The target is the molybdopterin synthase catalytic subunit from Hyphomicrobiales.

Target sequence: MKIKISVQPQDFDMGAEVDKIRNHSASVGGIVAFCGLCRSEGGRLSALEIEHYPGMAEKRIKQIVDDASTRWSLEGVTVIHRFGTIKVGEQIVLVVTASPHRREAFDAANFIMDFLKTEAPFWKKEHLRDGTPQNWVEAKATDEHTKVRWQKKSGQSKK

Starting binder sequence: GKASLLERIKEAFKAANEYLGVSLPPHIYEKMAAYIKDEDIKKVNKILKKLLKAVKEKKPDKEVEYYIFELFKYFPPNIF

Computed backbone of the complex, before any changes:
Amino acid sequence: MKIKISVQPQDFDMGAEVDKIRNHSASVGGIVAFCGLCRSEGGRLSALEIEHYPGMAEKRIKQIVDDASTRWSLEGVTVIHRFGTIKVGEQIVLVVTASPHRREAFDAANFIMDFLKTEAPFWKKEHLRDGTPQNWVEAKATDEHTKVRWQKKSGQSKK
Amino acid sequence: GKASLLERIKEAFKAANEYLGVSLPPHIYEKMAAYIKDEDIKKVNKILKKLLKAVKEKKPDKEVEYYIFELFKYFPPNIF
């Protein structure tokens, strides 16, 4: 399995990252790419400021990807997460999964995003269009609840 | 209080960061102390003590990391 994990301030090229995974193995039957963007929220926001725990962010993302690879047959996974000031319309995060099978590529991408949103050490602060910074964004209860669907039950520990 | 919590956060995280070879942006210590609810301070202090003890006893990196992520339950990260 090809793994790329990058926590970086600079933008990324989603098409180029997909091509790298596609060219890695002839066994790839499906690729899923998710790109998270900074939304305007009805014109309210001008930017997000994203901080992270250097070193620990990469370690946590690797743990999440490794868990996904125990659950699904994956040929490749790319996770890129940006930090710093991200303006409305700019890319924040990329998750690319490649699998022999369509369903596994989708499930792995969803799983990785669900755990990134709640367990990777990134904190965000909103910058309003009027220039007034807000407090750091709090974790959402709905994000914690979406992880429930990935809980392993007794008798499901086999792959 | 909260001033005492901030000093315990700084002590434990500085030791853990040096041990693991990582770093946390310094202003995050103050954000943690301010965010942590009063009813959780006793629980957080217990985890901070375990974290510092694990570093002093040179426990495996995975154990030190475990306590750091337990603390993040009280100062949760998030992305969208």

All structures and binding outcomes here are computed predictions, and none has been checked by experiment.

## Step 1: Positions 69, 78 and 79

Mutating the starting binder with Phe69→Met + Asn78→Phe + Ile79→Val is predicted to impair binding severely. In the template, the best design so far, Phe69 lies against target Met56 and Arg60, while Asn78 and Ile79 hold the binder's tail against target Phe122. The variant has no reliable pose, so the cause is unclear.

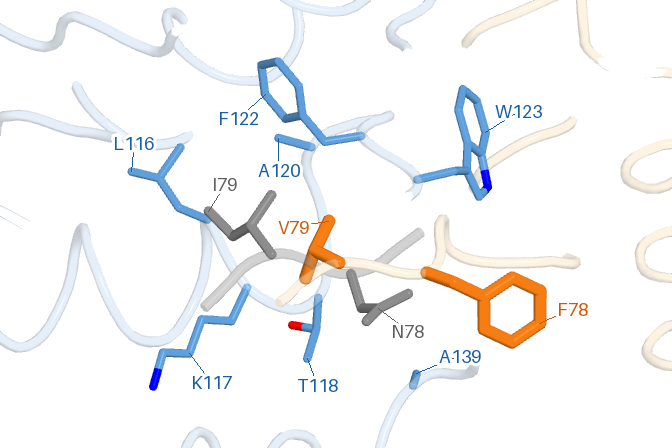
Asn78→Phe and Ile79→Val near target Lys117, Phe122 and Ala139, with old side chains gray, new ones orange and target residues blue. Dashes in these pictures mark polar contacts in a single prediction; the text follows the consensus of the predictions, so the two can differ.

## Step 2: Positions 13, 77 and 78

Phe13→Tyr + Pro77→Glu + Asn78→Asp is predicted to diminish binding sharply, and no dependable complex emerges. Phe13 normally touches target Tyr53, and Pro77 rests on target Ala120 and Pro121. Two new acids may suit this largely nonpolar surface poorly.

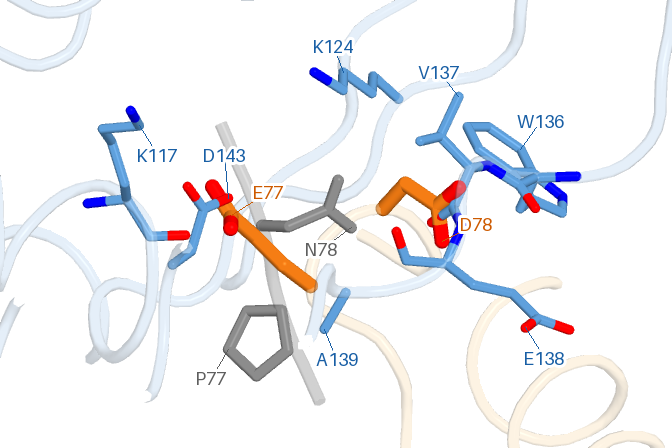
Pro77→Glu and Asn78→Asp, overlaid on the template's pose, near target Lys124, Glu138 and Ala139.

## Step 3: Positions 17 and 77

With Asn17→Ile + Pro77→Ser, predicted binding is greatly impaired. Isoleucine cannot reproduce Asn17's hydrogen bond to target Tyr53, and serine loosens the tail. Either could matter, but the pose is too uncertain to tell.

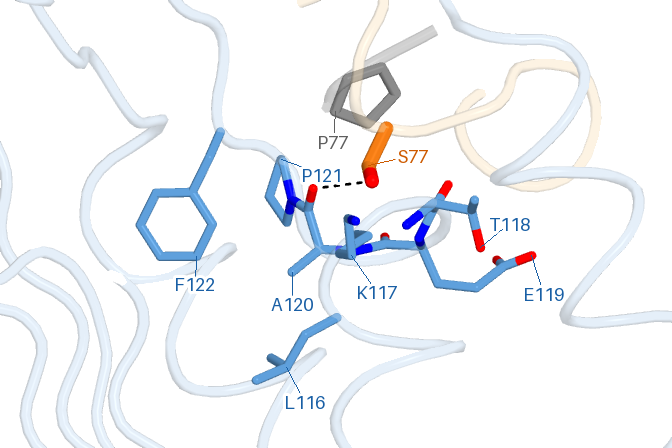
Pro77→Ser beside target Ala120, Pro121 and Phe122.

## Step 4: Positions 20, 72 and 76

Leu20→Ile + Phe72→Asp + Pro76→Glu is predicted to impair binding heavily, leaving no credible pose. Leu20 only grazes the target and Pro76 meets target Ala139, but Phe72 sits among the rings of target Tyr53, Pro121 and Trp123. Burying a charge there is plausibly the greatest cost.

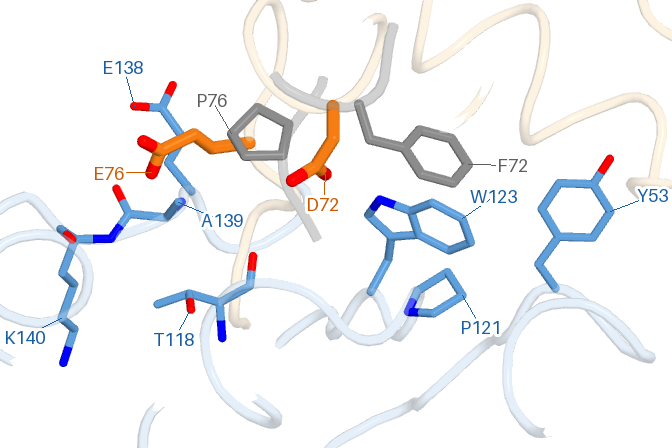
Phe72→Asp and Pro76→Glu, overlaid on the template's pose, with target Tyr53, Trp123 and Ala139.

## Step 5: Positions 17 and 22

Asn17→Asp + Val22→Thr is predicted to improve binding. Aspartate keeps the hydrogen bond to target Tyr53. Threonine, shaped much like valine, retains contact with target Tyr53, Gly55 and Met56 and adds Lys59. Next door, binder Ser23 gains a backbone hydrogen bond with target Pro54, suggesting a better seated loop. This variant becomes the template.

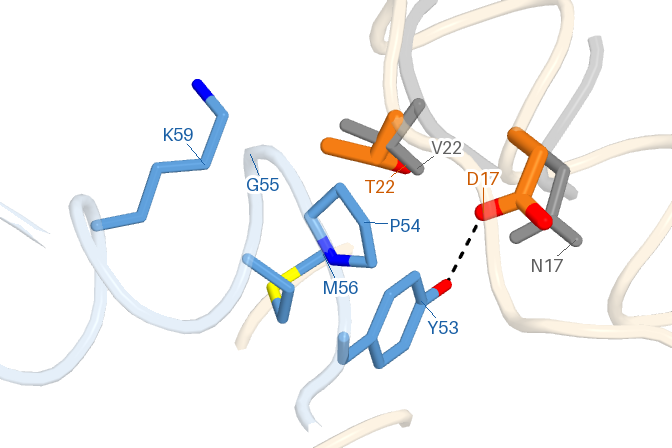
Asn17→Asp and Val22→Thr around target Tyr53, Pro54 and Lys59.

## Step 6: Positions 24, 69 and 78

Leu24→Arg + Phe69→Thr + Asn78→Trp is expected to diminish binding drastically. No trustworthy pose remains. The mutations put a charge where Leu24 meets target Tyr53, remove the ring covering target Met56, and add bulk where Asn78 lies along target Val137 to Ala139.

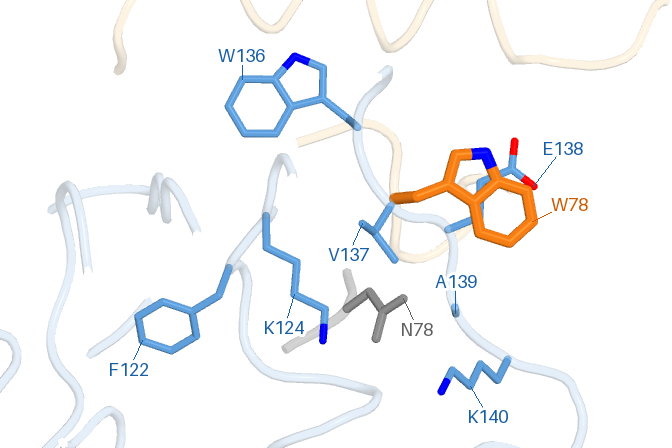
Asn78→Trp, overlaid on the template's pose, near target Phe122, Val137 and Glu138.

## Step 7: Positions 72, 79 and 80

Phe72→Tyr + Ile79→Thr + Phe80→Tyr is predicted to impair binding. Tyr72 only skims target Tyr53 and Pro121 and loses Trp123. Thr79 gives up packing on target Leu116 and Phe122. New hydrogen bonds, from Thr79 to the backbone of target Lys117 and from Tyr80 to target His81, apparently fail to repay the lost nonpolar contact.

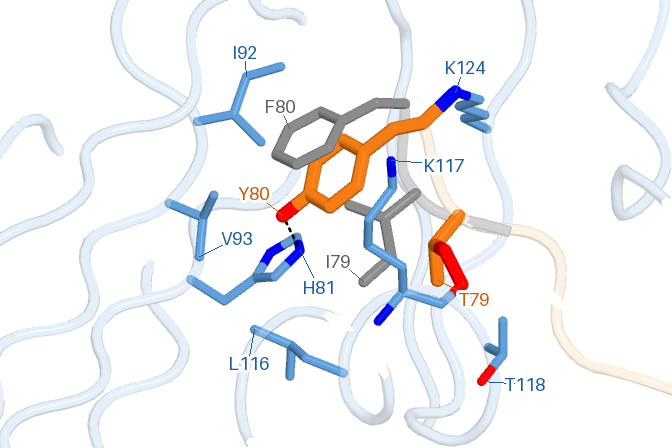
Ile79→Thr and Phe80→Tyr among target His81, Ile92 and Lys117.

## Step 8: Positions 24 and 79

Modelled binding is strongly diminished by Leu24→Asp + Ile79→Val. Asp24 has no lasting target contact, and binder Thr22 also loses target Tyr53. Val79 leaves the site around target Leu116 and Phe122 and merely brushes Ala139. Replacing leucine with an acid may disrupt the cluster around the tyrosine.

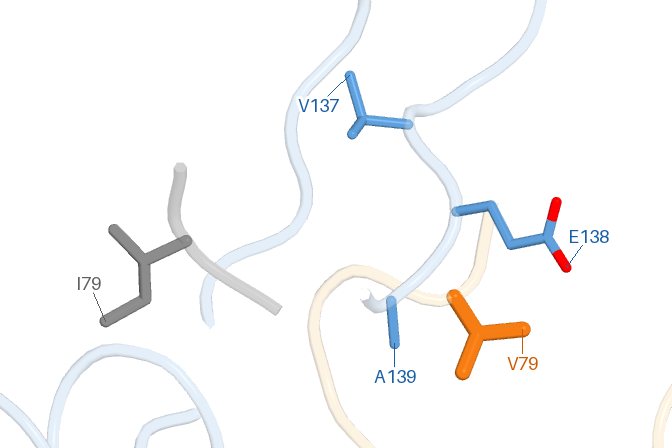
Ile79→Val near target Val137 to Ala139, with the old binder overlaid on the new pose.

## Step 9: Positions 76 and 77

Pro76→Asp + Pro77→Val is predicted to diminish binding. Val77 trades target Glu119, Ala120 and Pro121 for Trp123, and binder Asn78 loses its backbone hydrogen bond with target Phe122. Asp76 lands near target Glu144, where like charges probably repel.

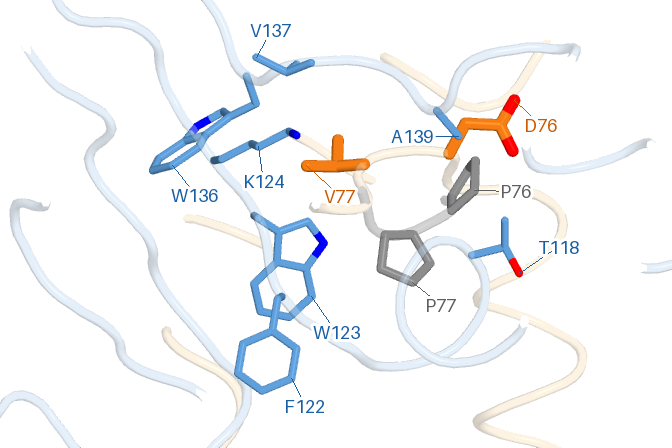
Pro76→Asp and Pro77→Val near target Trp123 and Ala139.

## Step 10: Positions 24, 61 and 76

For Leu24→Ala + Asp61→Thr + Pro76→Gly, the prediction is impaired binding. Ala24 still reaches target Tyr53, but binder Thr22 loses that residue and binder Phe72 loses target Trp123. Positions 61 and 76 shed only faint contacts. Smaller side chains may leave the aromatic patch underfilled.

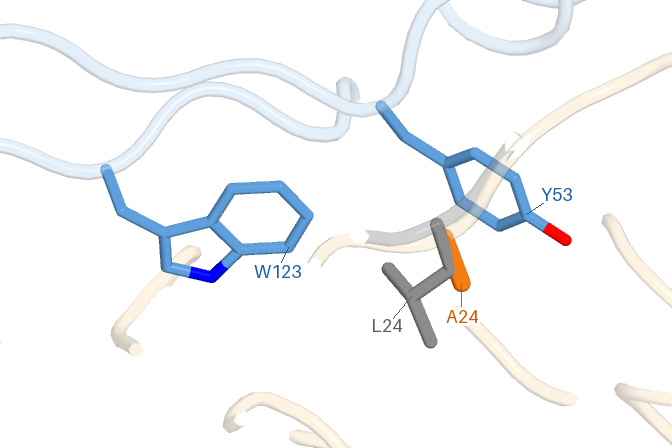
Leu24→Ala beside target Tyr53 and Trp123.

## Step 11: Positions 22 and 69

Thr22→Met + Phe69→Asp is predicted to impair binding substantially. Met22 keeps most of threonine's partners but misses target Lys59. Asp69 forms a salt bridge with target Arg60, yet abandons the ring's packing on target Met56, Arg60 and Gln63. An exposed ion pair seems a poor substitute for that coverage.

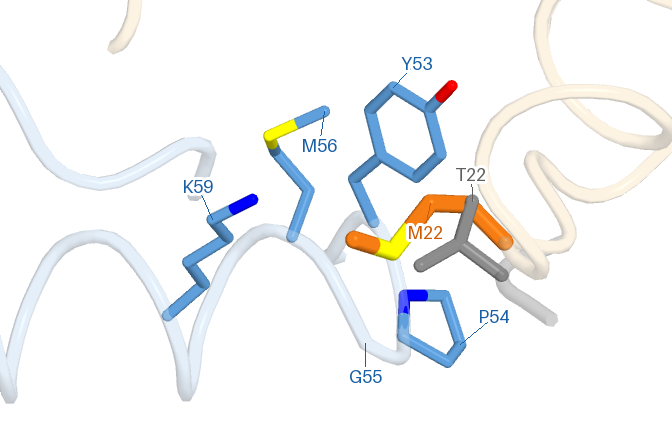
Thr22→Met beside target Tyr53, Met56 and Lys59.

## Step 12: Positions 13, 17 and 78

Phe13→Leu + Asp17→Gln + Asn78→Pro is predicted to diminish binding greatly. Leu13 loses target Tyr53 and Gln17 scarcely reaches it, although binder Thr22 now hydrogen bonds to it. Pro78 rests against target Phe122 to Lys124 but, lacking an amide hydrogen, cannot donate a backbone hydrogen bond. The backbone links to target Phe122 and Pro54 both disappear.

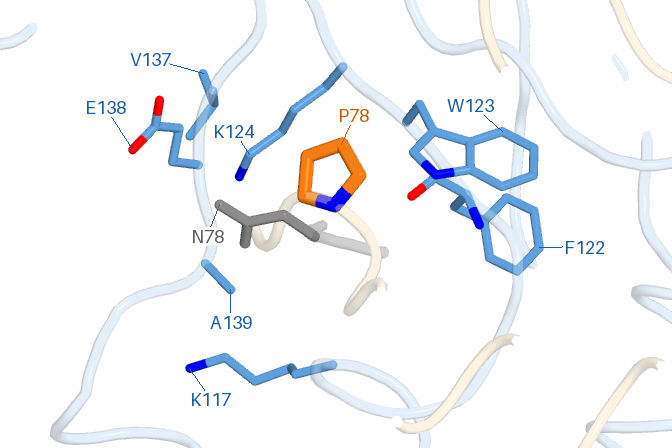
Asn78→Pro against target Phe122, Trp123 and Lys124.

## Step 13: Positions 20 and 72

Predicted binding is badly impaired by Leu20→Asn + Phe72→Tyr. Position 20 is peripheral before and after, whereas Tyr72 keeps only target Pro121, losing Tyr53 and Trp123. Together with step 7, this suggests that the site accommodates a hydroxyl poorly.

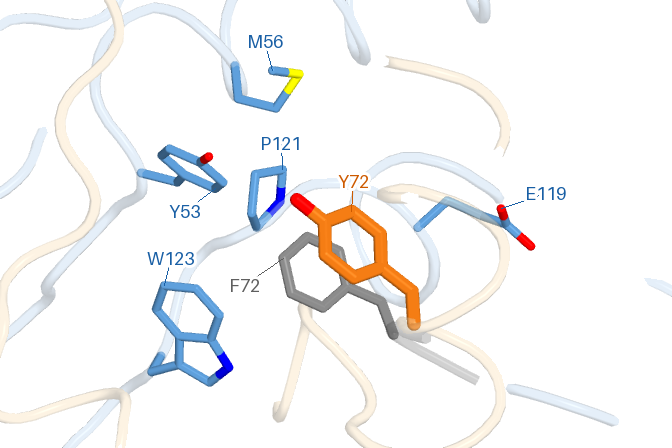
Phe72→Tyr among target Tyr53, Pro121 and Trp123.

## Step 14: Positions 35, 69 and 73

Tyr35→Phe + Phe69→His + Lys73→Ile is expected to impair binding severely. The binder shifts, and His69 hydrogen bonds to the backbone of target Pro54, keeping Met56 but leaving Arg60 and Gln63. Position 35 loses target Glu138, while position 73 makes no stable contact in either form. A smaller, polar ring at 69 may anchor the helix less well.

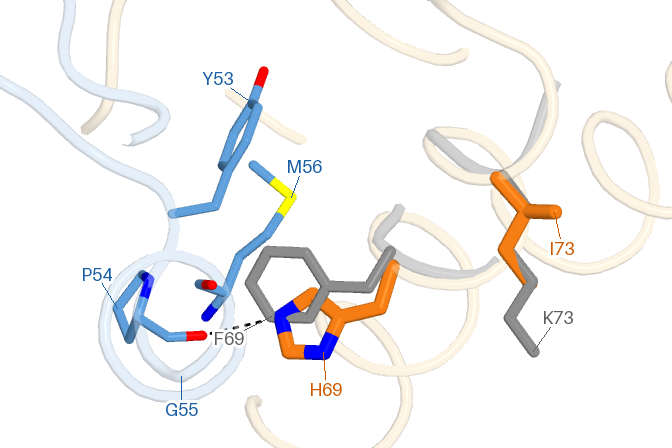
Phe69→His and Lys73→Ile with target Pro54 and Met56, the old binder overlaid on the new pose.

## Step 15: Positions 42, 73 and 79

Lys42→Glu + Lys73→Gln + Ile79→Ser leaves predicted binding essentially unchanged, and the template stays. Positions 42 and 73 do not engage the target. Ser79 exchanges isoleucine's packing around target Leu116 and Phe122 for a backbone hydrogen bond with target Val137, so the tail appears to have more than one workable placement.

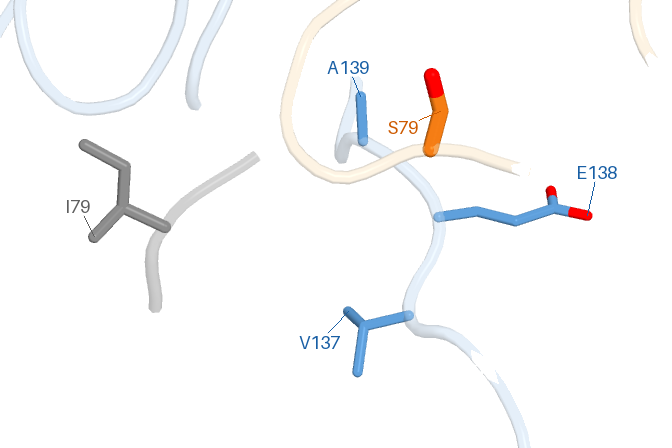
Ile79→Ser near target Val137, with the old binder overlaid on the new pose.

## Step 16: Positions 65, 77 and 79

Glu65→Met + Pro77→Asn + Ile79→Val is predicted to boost binding. Met65 gives up glutamate's salt bridge to target Lys59 and hydrogen bond to Gln63, but spreads across Met56, Lys59, Arg60 and Gln63. Its flexible chain likely suits the methionine and the nonpolar stems of the other three. Binder Asp61 takes over the salt bridge. Asn77 and Val79 touch the target only lightly, while binder Phe80 gains target Trp123. No single mutation can be credited, and all three are kept.

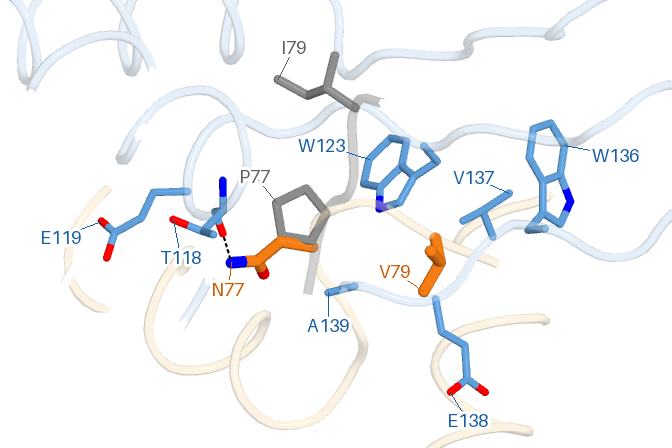
Pro77→Asn and Ile79→Val near target Thr118, Trp123 and Trp136.

## What the predictions favor

The best design combines the mutations of steps 5 and 16 and is predicted to bind far better than the start.

Final binder sequence: GKASLLERIKEAFKAADEYLGTSLPPHIYEKMAAYIKDEDIKKVNKILKKLLKAVKEKKPDKEVMYYIFELFKYFPNNVF

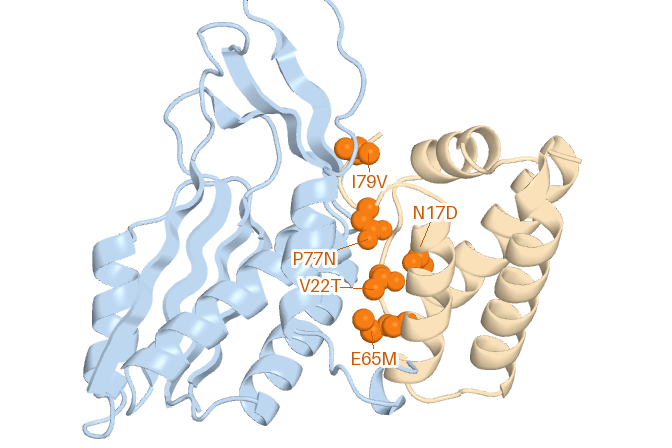
The final complex, with the target pale blue, the binder pale orange and the mutated side chains as orange spheres.

The predictions favor close nonpolar packing around target Tyr53, Met56 and Trp123. Binder Phe13, Leu24 and Phe72 surround Tyr53, while Ile28, Phe72 and Phe80 cover Trp123. Met65 and Phe69 supply the large hydrophobic side chains over Met56 and Arg60.

Polar groups are favored at the rim: binder Asp17 and His27 hydrogen bond to target Tyr53 and Glu51, and Asp61 pairs with target Lys59. A compact Thr22 fits against target Gly55, and the backbones of binder Ser23 and Phe80 bond to target Pro54 and Trp136.

Because mutations always come in groups, the cautions are inferences. The models argue against charged or smaller residues at binder positions 24, 69 and 72, a hydroxyl on Phe72, and acids at 76. Every replacement of Asn78 also accompanies a large predicted loss, although it makes no firm contact in the final complex. Positions 77 and 79 can tolerate change, provided the aromatic core stays packed.